# Reading the interface between a minibinder and an RNA-binding protein

The surface this binder covers on its target, an RNA-binding protein, is assembled from short helices, strands and loops. It offers a patch of nonpolar side chains, with arginine, lysine, histidine and aspartate around it. The binder is a helical protein of 84 residues.

Target sequence: MVLGGNSGLRRHFIKVKDFRRLLESLPEPLGDRLSQGLPKKFNVEVGEAEEGFKVYLVDGKPLLLVDGDGRVMPPLTASESLAMLPRVVVDRGAIPHICNGADVMRPGIVQVEGEFDGKSLVVVVDVDHRKPLALGVALLSSREVRRCEKGKMVKTIHYVGDKIWNLYRNL

Starting binder sequence: MKYNLDKLIELIAFHLLPEDPREEKLRLAEDYVELLIEVGGDEVTEETIEEIADEIEVETGDEDEREELYEIFAEALERVRRRQ

Folding the sequences together gives this model.
């Protein structure tokens, strides 16, 4: 059994109905898109990780994460899913900080793409190439972020290179 | 400082995947090399480029892509150094 492999993710099967409930909590259209893309018949596993994160796998492939506060998000490897989320675009100088788990401060934000309310899931991307750096929770609405000149705007909850990333990046 | 470079190397390897045209990969590589130098200064060497290429091979399982991206990053490093 692959439990306890180098990925470090121990996992067990769960009911499909419980997994479908998680899909319903995603921002639309992402939840519907993922639900429609599921195979007719599939197995779902959940792996538990640090800080209360859970990694959900469909037929062995990571499809959803849930953080310790119950927030549901796609993995950072899921390009199509990330493309459906609003984006917070940061300057080059912010990249090293975000790679270390820093929250996103207003001075580092170049622009906001898409519309969102406070507490919404957003993708943090770089200005030059729009490549994903992190997933975070907006602390203010998209309109308020555009208007503000300083302060914390996005709380980083998952970033490329963190421990959670390393558990699923090669599955 | 080495820790910060390692995090950037992981990010770079994740972002530089195979489907882009060579010229676009080179532009991206130049931007990342500039960022690496801003963070790591003199610690950024040809060995750093080898680490990026190795991490790409870990990501992709593809030795040919490792070789291609090593050459692209080596060229990028040369170009950035000429501009410095």
């Amino acid at each position: 059994m692959v439990l306890g492999g180098n990925s470090g993710l121990r996992r067990h099967f769960i009911k499909v109905k419980d997994f479908r409930r998680l899909l319903e909590s995603l921002p639309e259209p992402l939840g519907d898109r993922l639900s429609q893309g599921l195979p007719k018949k599939f197995n779902v596993e959940v792996g538990e990780a640090e800080e209360g994160f859970k990694v959900y796998l469909v037929d062995g492939k990571p499809l959803l994460l849930v953080d310790g506060d119950g927030r549901v998000m796609p993995p950072l490897t899921a390009s199509e899913s990330l493309a459906m989320l609003p984006r917070v675009v940061v300057d080059r100088g912010a990249i090293p900080h975000i790679c270390n788990g820093a929250d996103v401060m207003r001075p580092g934000i170049v622009q906001v793409e898409g519309e969102f309310d406070g507490k919404s899931l957003v993708v943090v991307v770089d200005v030059d190439h729009r490549k994903p750096l992190a997933l975070g929770v907006a602390l203010l609405s998209s309109r308020e972020v555009r208007r503000c000149e300083k302060g914390k705007m996005v709380k980083t909850i998952h970033y490329v290179g963190d421990k959670i990333w390393n558990l699923y990046r090669n599955l | 400082m080495k820790y910060n470079l390692d995090k950037l190397i992981e990010l770079i390897a994740f972002h530089l995947l195979p489907e882009d045209p060579r010229e676009e990969k080179l532009r991206l590589a130049e931007d990342y090399v500039e960022l690496l130098i801003e963070v790591g200064g003199d610690e950024v060497t040809e060995e750093t480029i080898e680490e990026i290429a190795d991490e790409i091979e870990v990501e992709t399982g593809d030795e040919d892509e490792r070789e291609e991206l090593y050459e692209i990053f080596a060229e990028a490093l040369e170009r950035v150094r000429r501009r410095q």

Nothing here is measured: structures and binding outcomes alike are predictions. Each design is built from, and compared with, the best one so far, called the parent sequence.

## 1. Binder position 28

Consider methionine in place of Leu28. Relative to the starting sequence, predicted affinity is greatly raised.

Both side chains rest against target His129 from the binder's second helix. Methionine is unbranched and flexible, so it may fit the ring more comfortably. Elsewhere, binder Tyr3 now lies against target Asn100 and hydrogen-bonds to it. This design becomes the parent sequence.

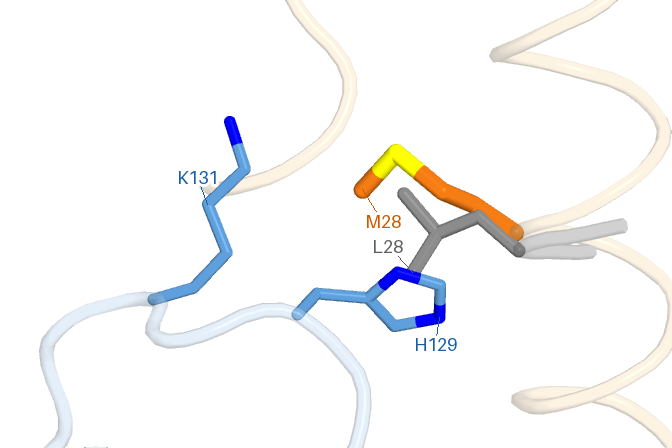
Methionine in place of Leu28 near target His129 and Lys131, with the old side chain gray, the new one orange and target residues blue. Here and below, any dashes link polar atoms that lie close in one sampled model; a bond that most other predictions lack is treated as absent in the text.

## 2. Binder positions 4, 55 and 58

Carrying aspartate in place of Asn4, methionine in place of Glu55 and glutamate in place of Val58, the binder is essentially unchanged in predicted binding.

Asp4 preserves the loop's hydrogen bond to target Asn100. In the third helix, Met55 gives up a salt bridge to target Arg169, and Glu58, like the valine before it, finds no lasting partner. The parent sequence stays.

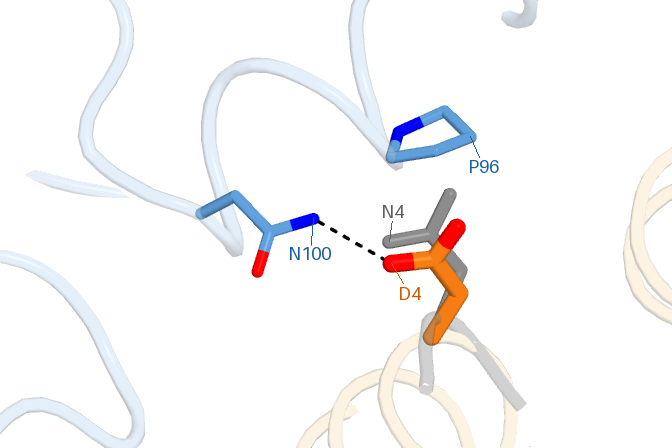
Aspartate in place of Asn4, with target Pro96 and Asn100.

## 3. Binder position 31

A variant with lysine in place of Asp31 has sharply decreased predicted affinity.

Asp31, in the second helix, forms a salt bridge with target Arg92 and a hydrogen bond with His129, despite the like charge of target Asp128 nearby. With lysine, no reliable bound arrangement emerges. A long, positive side chain probably suits the arginine and histidine poorly, and the mutation is dropped.

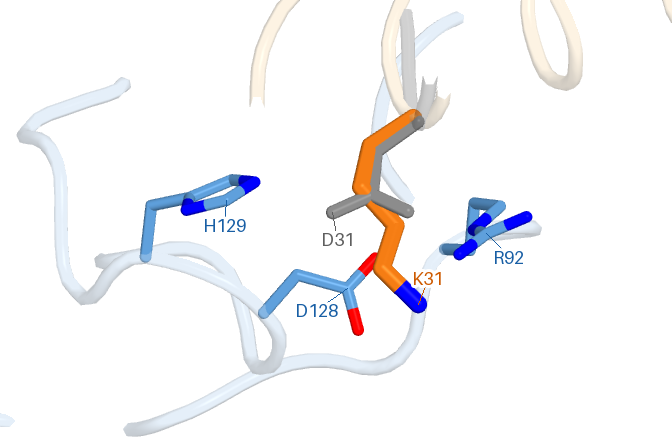
Lysine in place of Asp31, overlaid on the parent's pose, with target Arg92, Asp128 and His129.

## 4. Binder position 55

If the binder receives only methionine in place of Glu55, it is expected to bind about as strongly.

The salt bridge to target Arg169 disappears again, as do binder Tyr3's contacts with target Asn100, while binder Glu10 gains a hydrogen bond to target Trp165. The lost contacts appear dispensable, or else compensated. The parent sequence is retained.

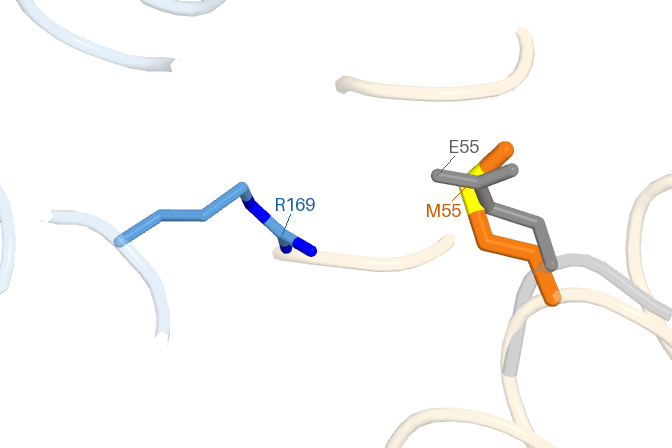
Methionine in place of Glu55, with target Arg169.

## 5. Binder positions 7, 32 and 38

When aspartate in place of Lys7, glutamine in place of Tyr32 and glutamine in place of Glu38 are introduced, predicted binding declines steeply.

In the parent, Lys7 reaches from the first helix to hydrogen-bond with the backbone of target Gly161, which a short acid is unlikely to manage. Tyr32 grazes target His129 and Lys131, and Glu38 grazes target Arg92. The variant has no convincing placement, so blame cannot be apportioned, and it is set aside.

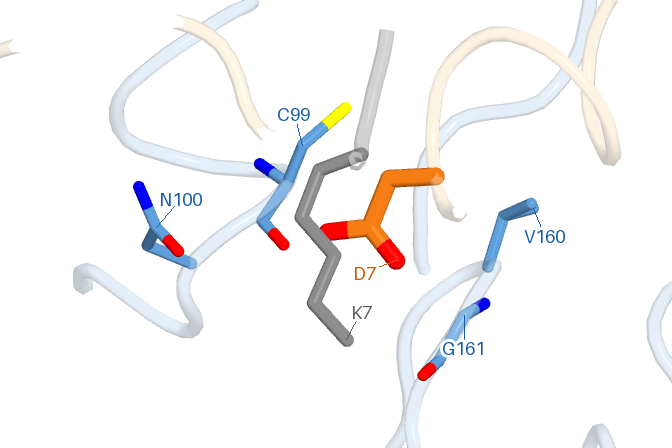
Aspartate in place of Lys7, overlaid on the parent's pose, with target Cys99, Asn100, Val160 and Gly161.

## 6. Binder positions 28, 32 and 59

With isoleucine in place of Met28, glutamine in place of Tyr32 and aspartate in place of Glu59, predicted binding deteriorates badly.

Ile28 still meets target His129 and Asp59 still pairs with target Arg169, but Gln32 loses the tyrosine's light contacts. Binder Leu35 also leaves target Arg92, and binder Tyr3 loses its hydrogen bond to target Asn100. Gln32 is shared with design 5, which makes it a suspect without isolating it. None of these mutations is kept.

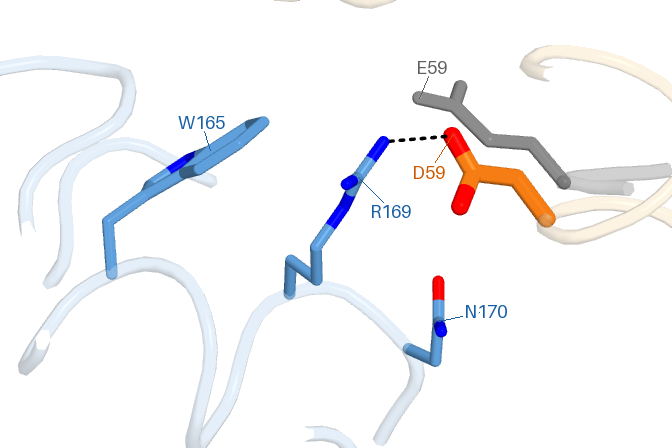
Aspartate in place of Glu59, with target Trp165, Arg169 and Asn170.

## 7. Binder positions 55, 58 and 59

Consider methionine in place of Glu55, glutamate in place of Val58 and methionine in place of Glu59. Predicted affinity is raised.

Glu58 takes over the salt bridge to target Arg169, which both methionines merely brush. Binder Tyr3 settles on target Pro96, hydrogen-bonding to its backbone, and binder Glu10 hydrogen-bonds to target Trp165. Glu58 found no partner in design 2, where Glu59 remained, so the acids may compete for the arginine. Credit belongs to the combination, which becomes the parent sequence.

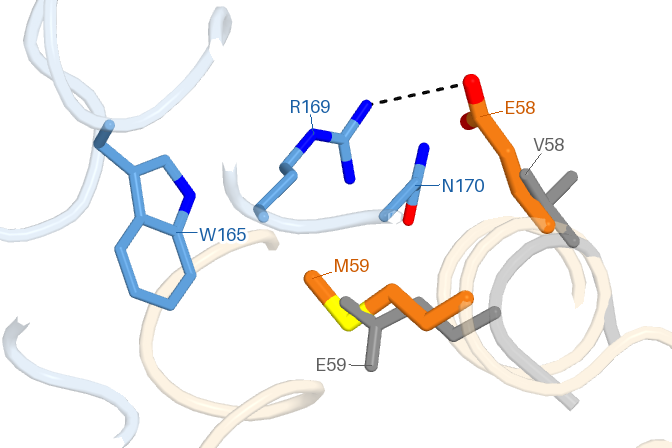
Methionine in place of Glu59 and glutamate in place of Val58, with target Trp165, Arg169 and Asn170.

## 8. Binder positions 8, 14 and 38

Carrying glutamate in place of Leu8, leucine in place of Phe14 and aspartate in place of Glu38, the binder is severely impaired in predicted binding.

Phe14, in the first helix, nestles among target Thr77, Pro132, Val160 and Trp165, a space that leucine may underfill. Glu8 puts charge where leucine skimmed target Ile95 and Cys99, and Asp38 shortens a side chain bordering target Arg92. No dependable complex is obtained to separate these possibilities, and the parent sequence stands.

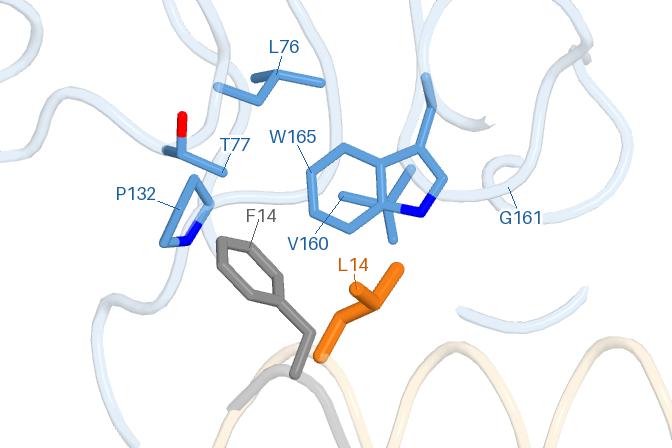
Leucine in place of Phe14, overlaid on the parent's pose, with target Leu76, Thr77, Pro132, Val160, Gly161 and Trp165.

## 9. Binder positions 4, 11 and 28

A variant with aspartate in place of Asn4, alanine in place of Leu11 and glutamine in place of Met28 has much lower predicted affinity.

Leu11, in the first helix, fills the space between target Cys99, Leu133 and Val160. Alanine scarcely reaches that patch and plausibly leaves a cavity. Gln28 keeps target His129 but loses the contact that Met28 now makes with target Lys131, while Asp4 only grazes target Asn100. Binder Phe14 also slips off target Pro132. The effects are entangled, and all three mutations are discarded.

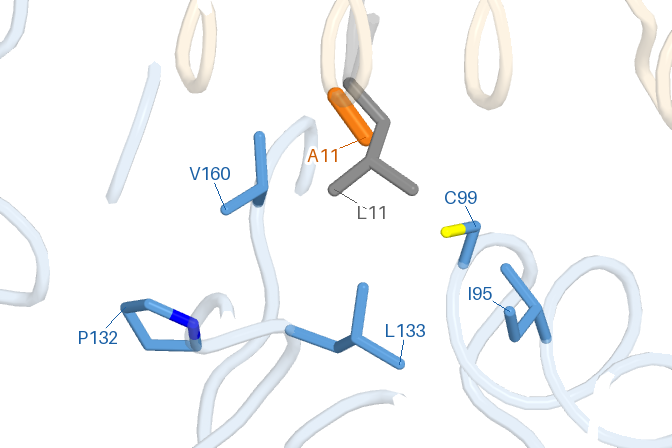
Alanine in place of Leu11, with target Ile95, Cys99, Pro132, Leu133 and Val160.

## 10. Binder position 65

If the binder is given lysine in place of Glu65, it is predicted to bind more strongly.

Neither residue makes steady contact with the target from the fourth helix. Binder Tyr3 even loses its hydrogen bonds to target Pro96 and Asn100, and binder His15 loses its backbone hydrogen bond to target Lys131. The contacts do not explain the gain, although easing repulsion within this acidic binder is one possibility. This becomes the parent sequence.

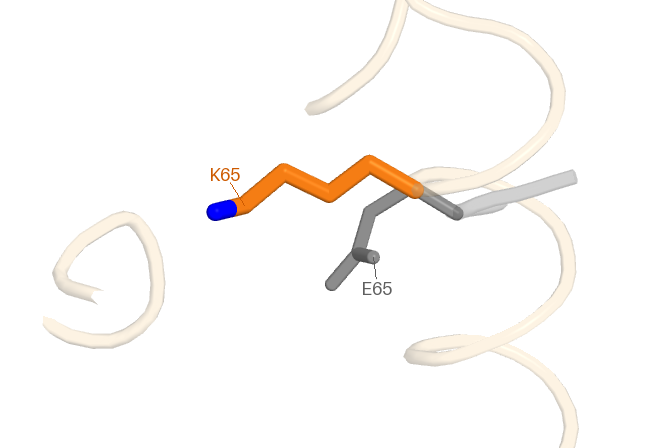
Lysine in place of Glu65, with no target residue close enough to draw.

## 11. Binder positions 11, 58 and 59

When methionine in place of Leu11, valine in place of Glu58 and glutamine in place of Met59 are introduced, predicted binding falls a long way.

Met11 retains target Cys99 and Leu133 but misses Val160. Val58 cannot form the salt bridge to target Arg169, and Gln59 makes no steady contact. Either the altered packing or the lost charge pair could matter, and new contacts elsewhere, such as binder Leu8 on target Cys99, evidently do not compensate. The parent sequence is unchanged.

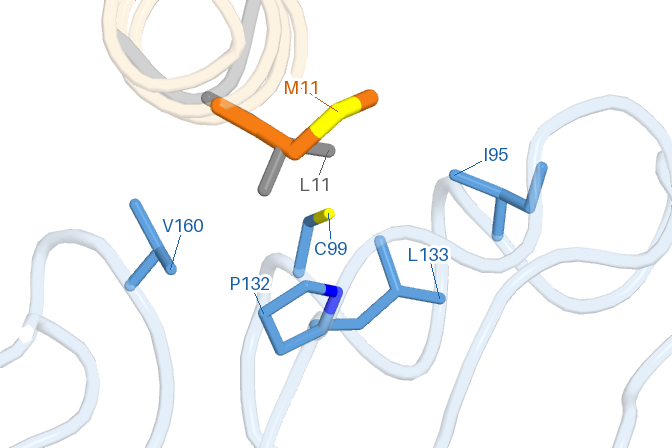
Methionine in place of Leu11, with target Ile95, Cys99, Pro132, Leu133 and Val160.

## 12. Binder position 56

With arginine in place of Ile56, predicted binding deteriorates.

This third-helix position has no steady target contact before or after, yet binder Phe14 loses its packing against target Pro132. The effect is presumably indirect, perhaps because isoleucine helps hold the binder's helices together. Ile56 stays.

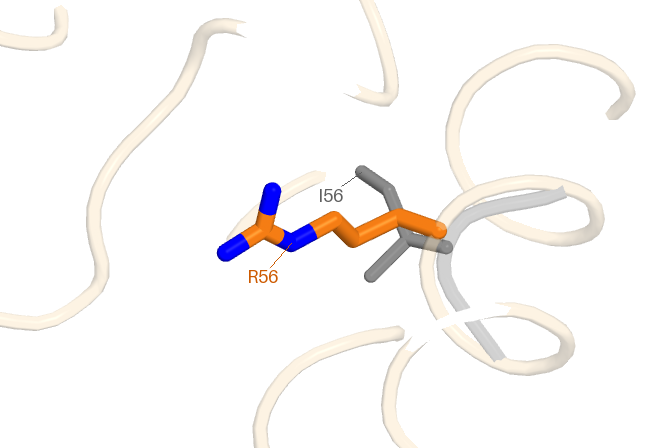
Arginine in place of Ile56, with no target residue near enough to show.

## 13. Binder position 32

Consider alanine in place of Tyr32. Predicted affinity is greatly lowered.

The tyrosine, in the second helix, only skims target Asp126, His129 and Lys131, and alanine loses even that. Such light contact hardly accounts for so large a change, so the ring may also support neighboring binder side chains. That would fit both designs carrying Gln32. Tyrosine is retained.

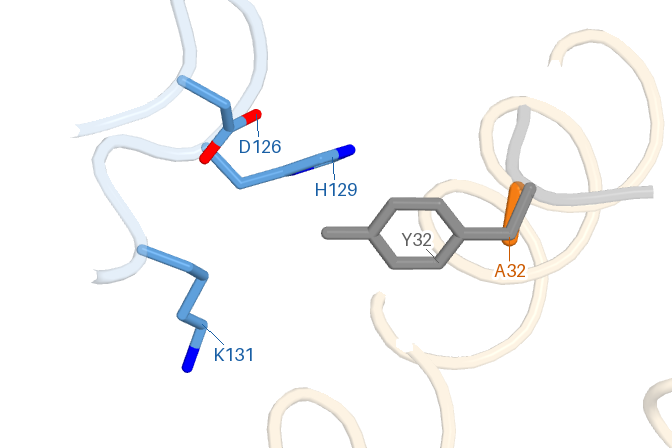
Alanine in place of Tyr32, with target Asp126, His129 and Lys131.

## 14. Binder position 31

Carrying valine in place of Asp31, the binder is heavily impaired in predicted binding.

In this parent, Asp31 has a backbone hydrogen bond with target Arg92 and a hydrogen bond with His129. Valine trades these for packing against target Arg92 and Asp128. Neither valine nor lysine helps by removing the like charge beside Asp128, which suggests that aspartate's hydrogen bonds outweigh that repulsion. Asp31 remains.

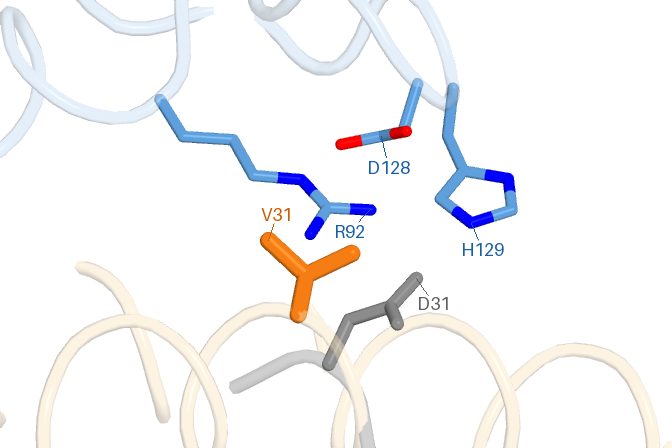
Valine in place of Asp31, with target Arg92, Asp128 and His129.

## 15. Binder positions 7, 11 and 20

A variant with leucine in place of Lys7, isoleucine in place of Leu11 and alanine in place of Asp20 has markedly decreased predicted affinity.

Leu7 lies against target Cys99 and Gly161, but its side chain cannot hydrogen-bond to the glycine's backbone. Ile11 keeps leucine's partners, though with different branching. Ala20, in a loop, loses a glancing contact with target Lys131, which binder Met28 also leaves. No single cause is isolated, and the variant is not carried forward.

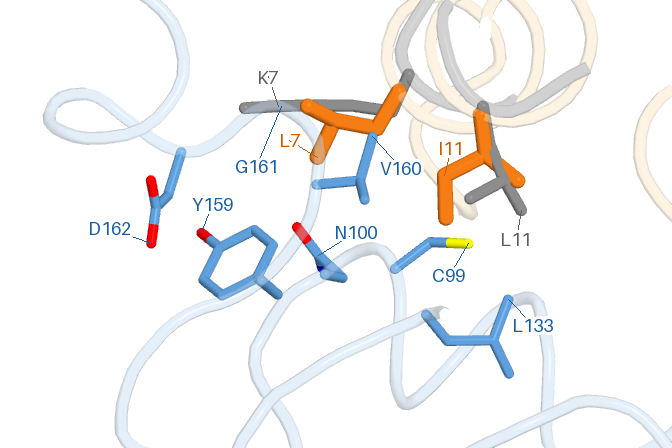
Isoleucine in place of Leu11 and leucine in place of Lys7, with target Cys99, Asn100, Leu133, Tyr159, Val160, Gly161 and Asp162.

## 16. Binder position 35

If the binder takes arginine in place of Leu35, it is expected to bind far less strongly.

Leu35, in the second helix, sits against target Arg92, Ile95 and Pro96. Arginine exchanges that packing for a salt bridge with target Asp128, bringing positive charge close to Arg92. Binder Val39 also loses target Pro96, while Phe14 gains target Leu76. The new charge pair apparently cannot repay the repulsion and lost packing, so leucine is kept.

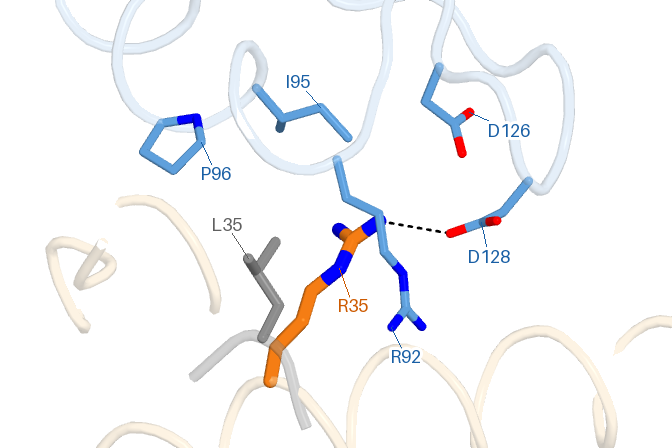
Arginine in place of Leu35, with target Arg92, Ile95, Pro96, Asp126 and Asp128.

## 17. Binder position 8

When phenylalanine in place of Leu8 is introduced, predicted binding declines sharply.

Leucine just reaches target Ile95 and Cys99, whereas the ring presses against Ile95 and Pro96. Meanwhile, binder Lys7 loses its hydrogen bond to the backbone of target Gly161. The added bulk may displace the first helix, so more contact need not mean a better fit. Leu8 stays.

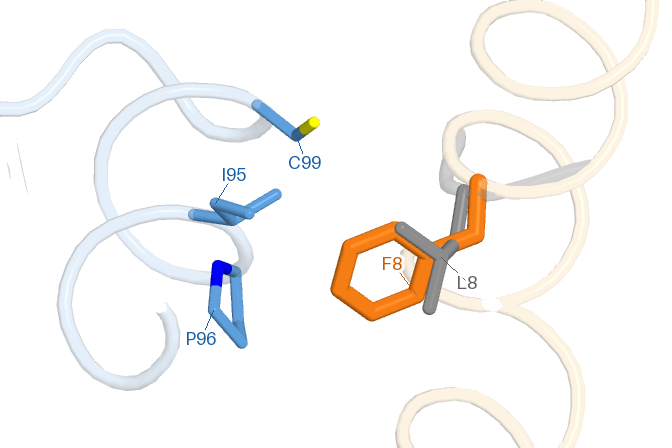
Phenylalanine in place of Leu8, with target Ile95, Pro96 and Cys99.

## What the predictions favor for this target

The best overall is design 10, which carries Met28, Met55, Glu58, Met59 and Lys65. It is predicted to bind far better than the starting sequence, with a confidently modelled interface.

Final binder sequence: MKYNLDKLIELIAFHLLPEDPREEKLRMAEDYVELLIEVGGDEVTEETIEEIADMIEEMTGDEDKREELYEIFAEALERVRRRQ

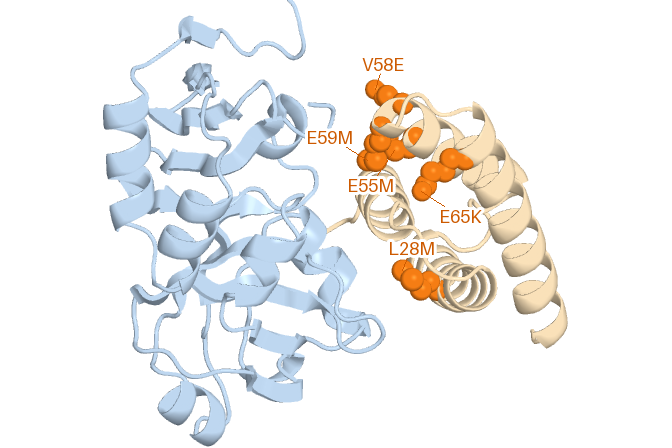
The whole final complex, with the target pale blue, the binder pale orange and side chains that differ from the start as orange spheres.

The predictions favor nonpolar side chains of well-matched size at the center. Binder Leu11 covers target Cys99, Leu133 and Val160, and Phe14 sits among target Thr77, Pro132, Val160 and Trp165, although neither was mutated alone. Binder Leu35, Val39 and Tyr3 gather around target Pro96. Beside target His129 and Lys131, methionine is favored at binder position 28 and tyrosine at 32, with binder His15 also resting on Lys131.

Around this packing, the favored design places polar partners: binder Asp31 for target Arg92 and His129, Glu34 for Arg92, Lys7 for the backbone of target Gly161, and Glu10 and Glu58 for target Arg169. Away from the interface, lysine is favored over glutamate at binder position 65, for uncertain reasons.

The predictions argue against lysine or valine at binder position 31, arginine at 35 or 56, alanine at 32 and phenylalanine at 8. In particular, they disfavor adding positive charge near target Arg92 or giving up an established hydrogen bond for extra packing.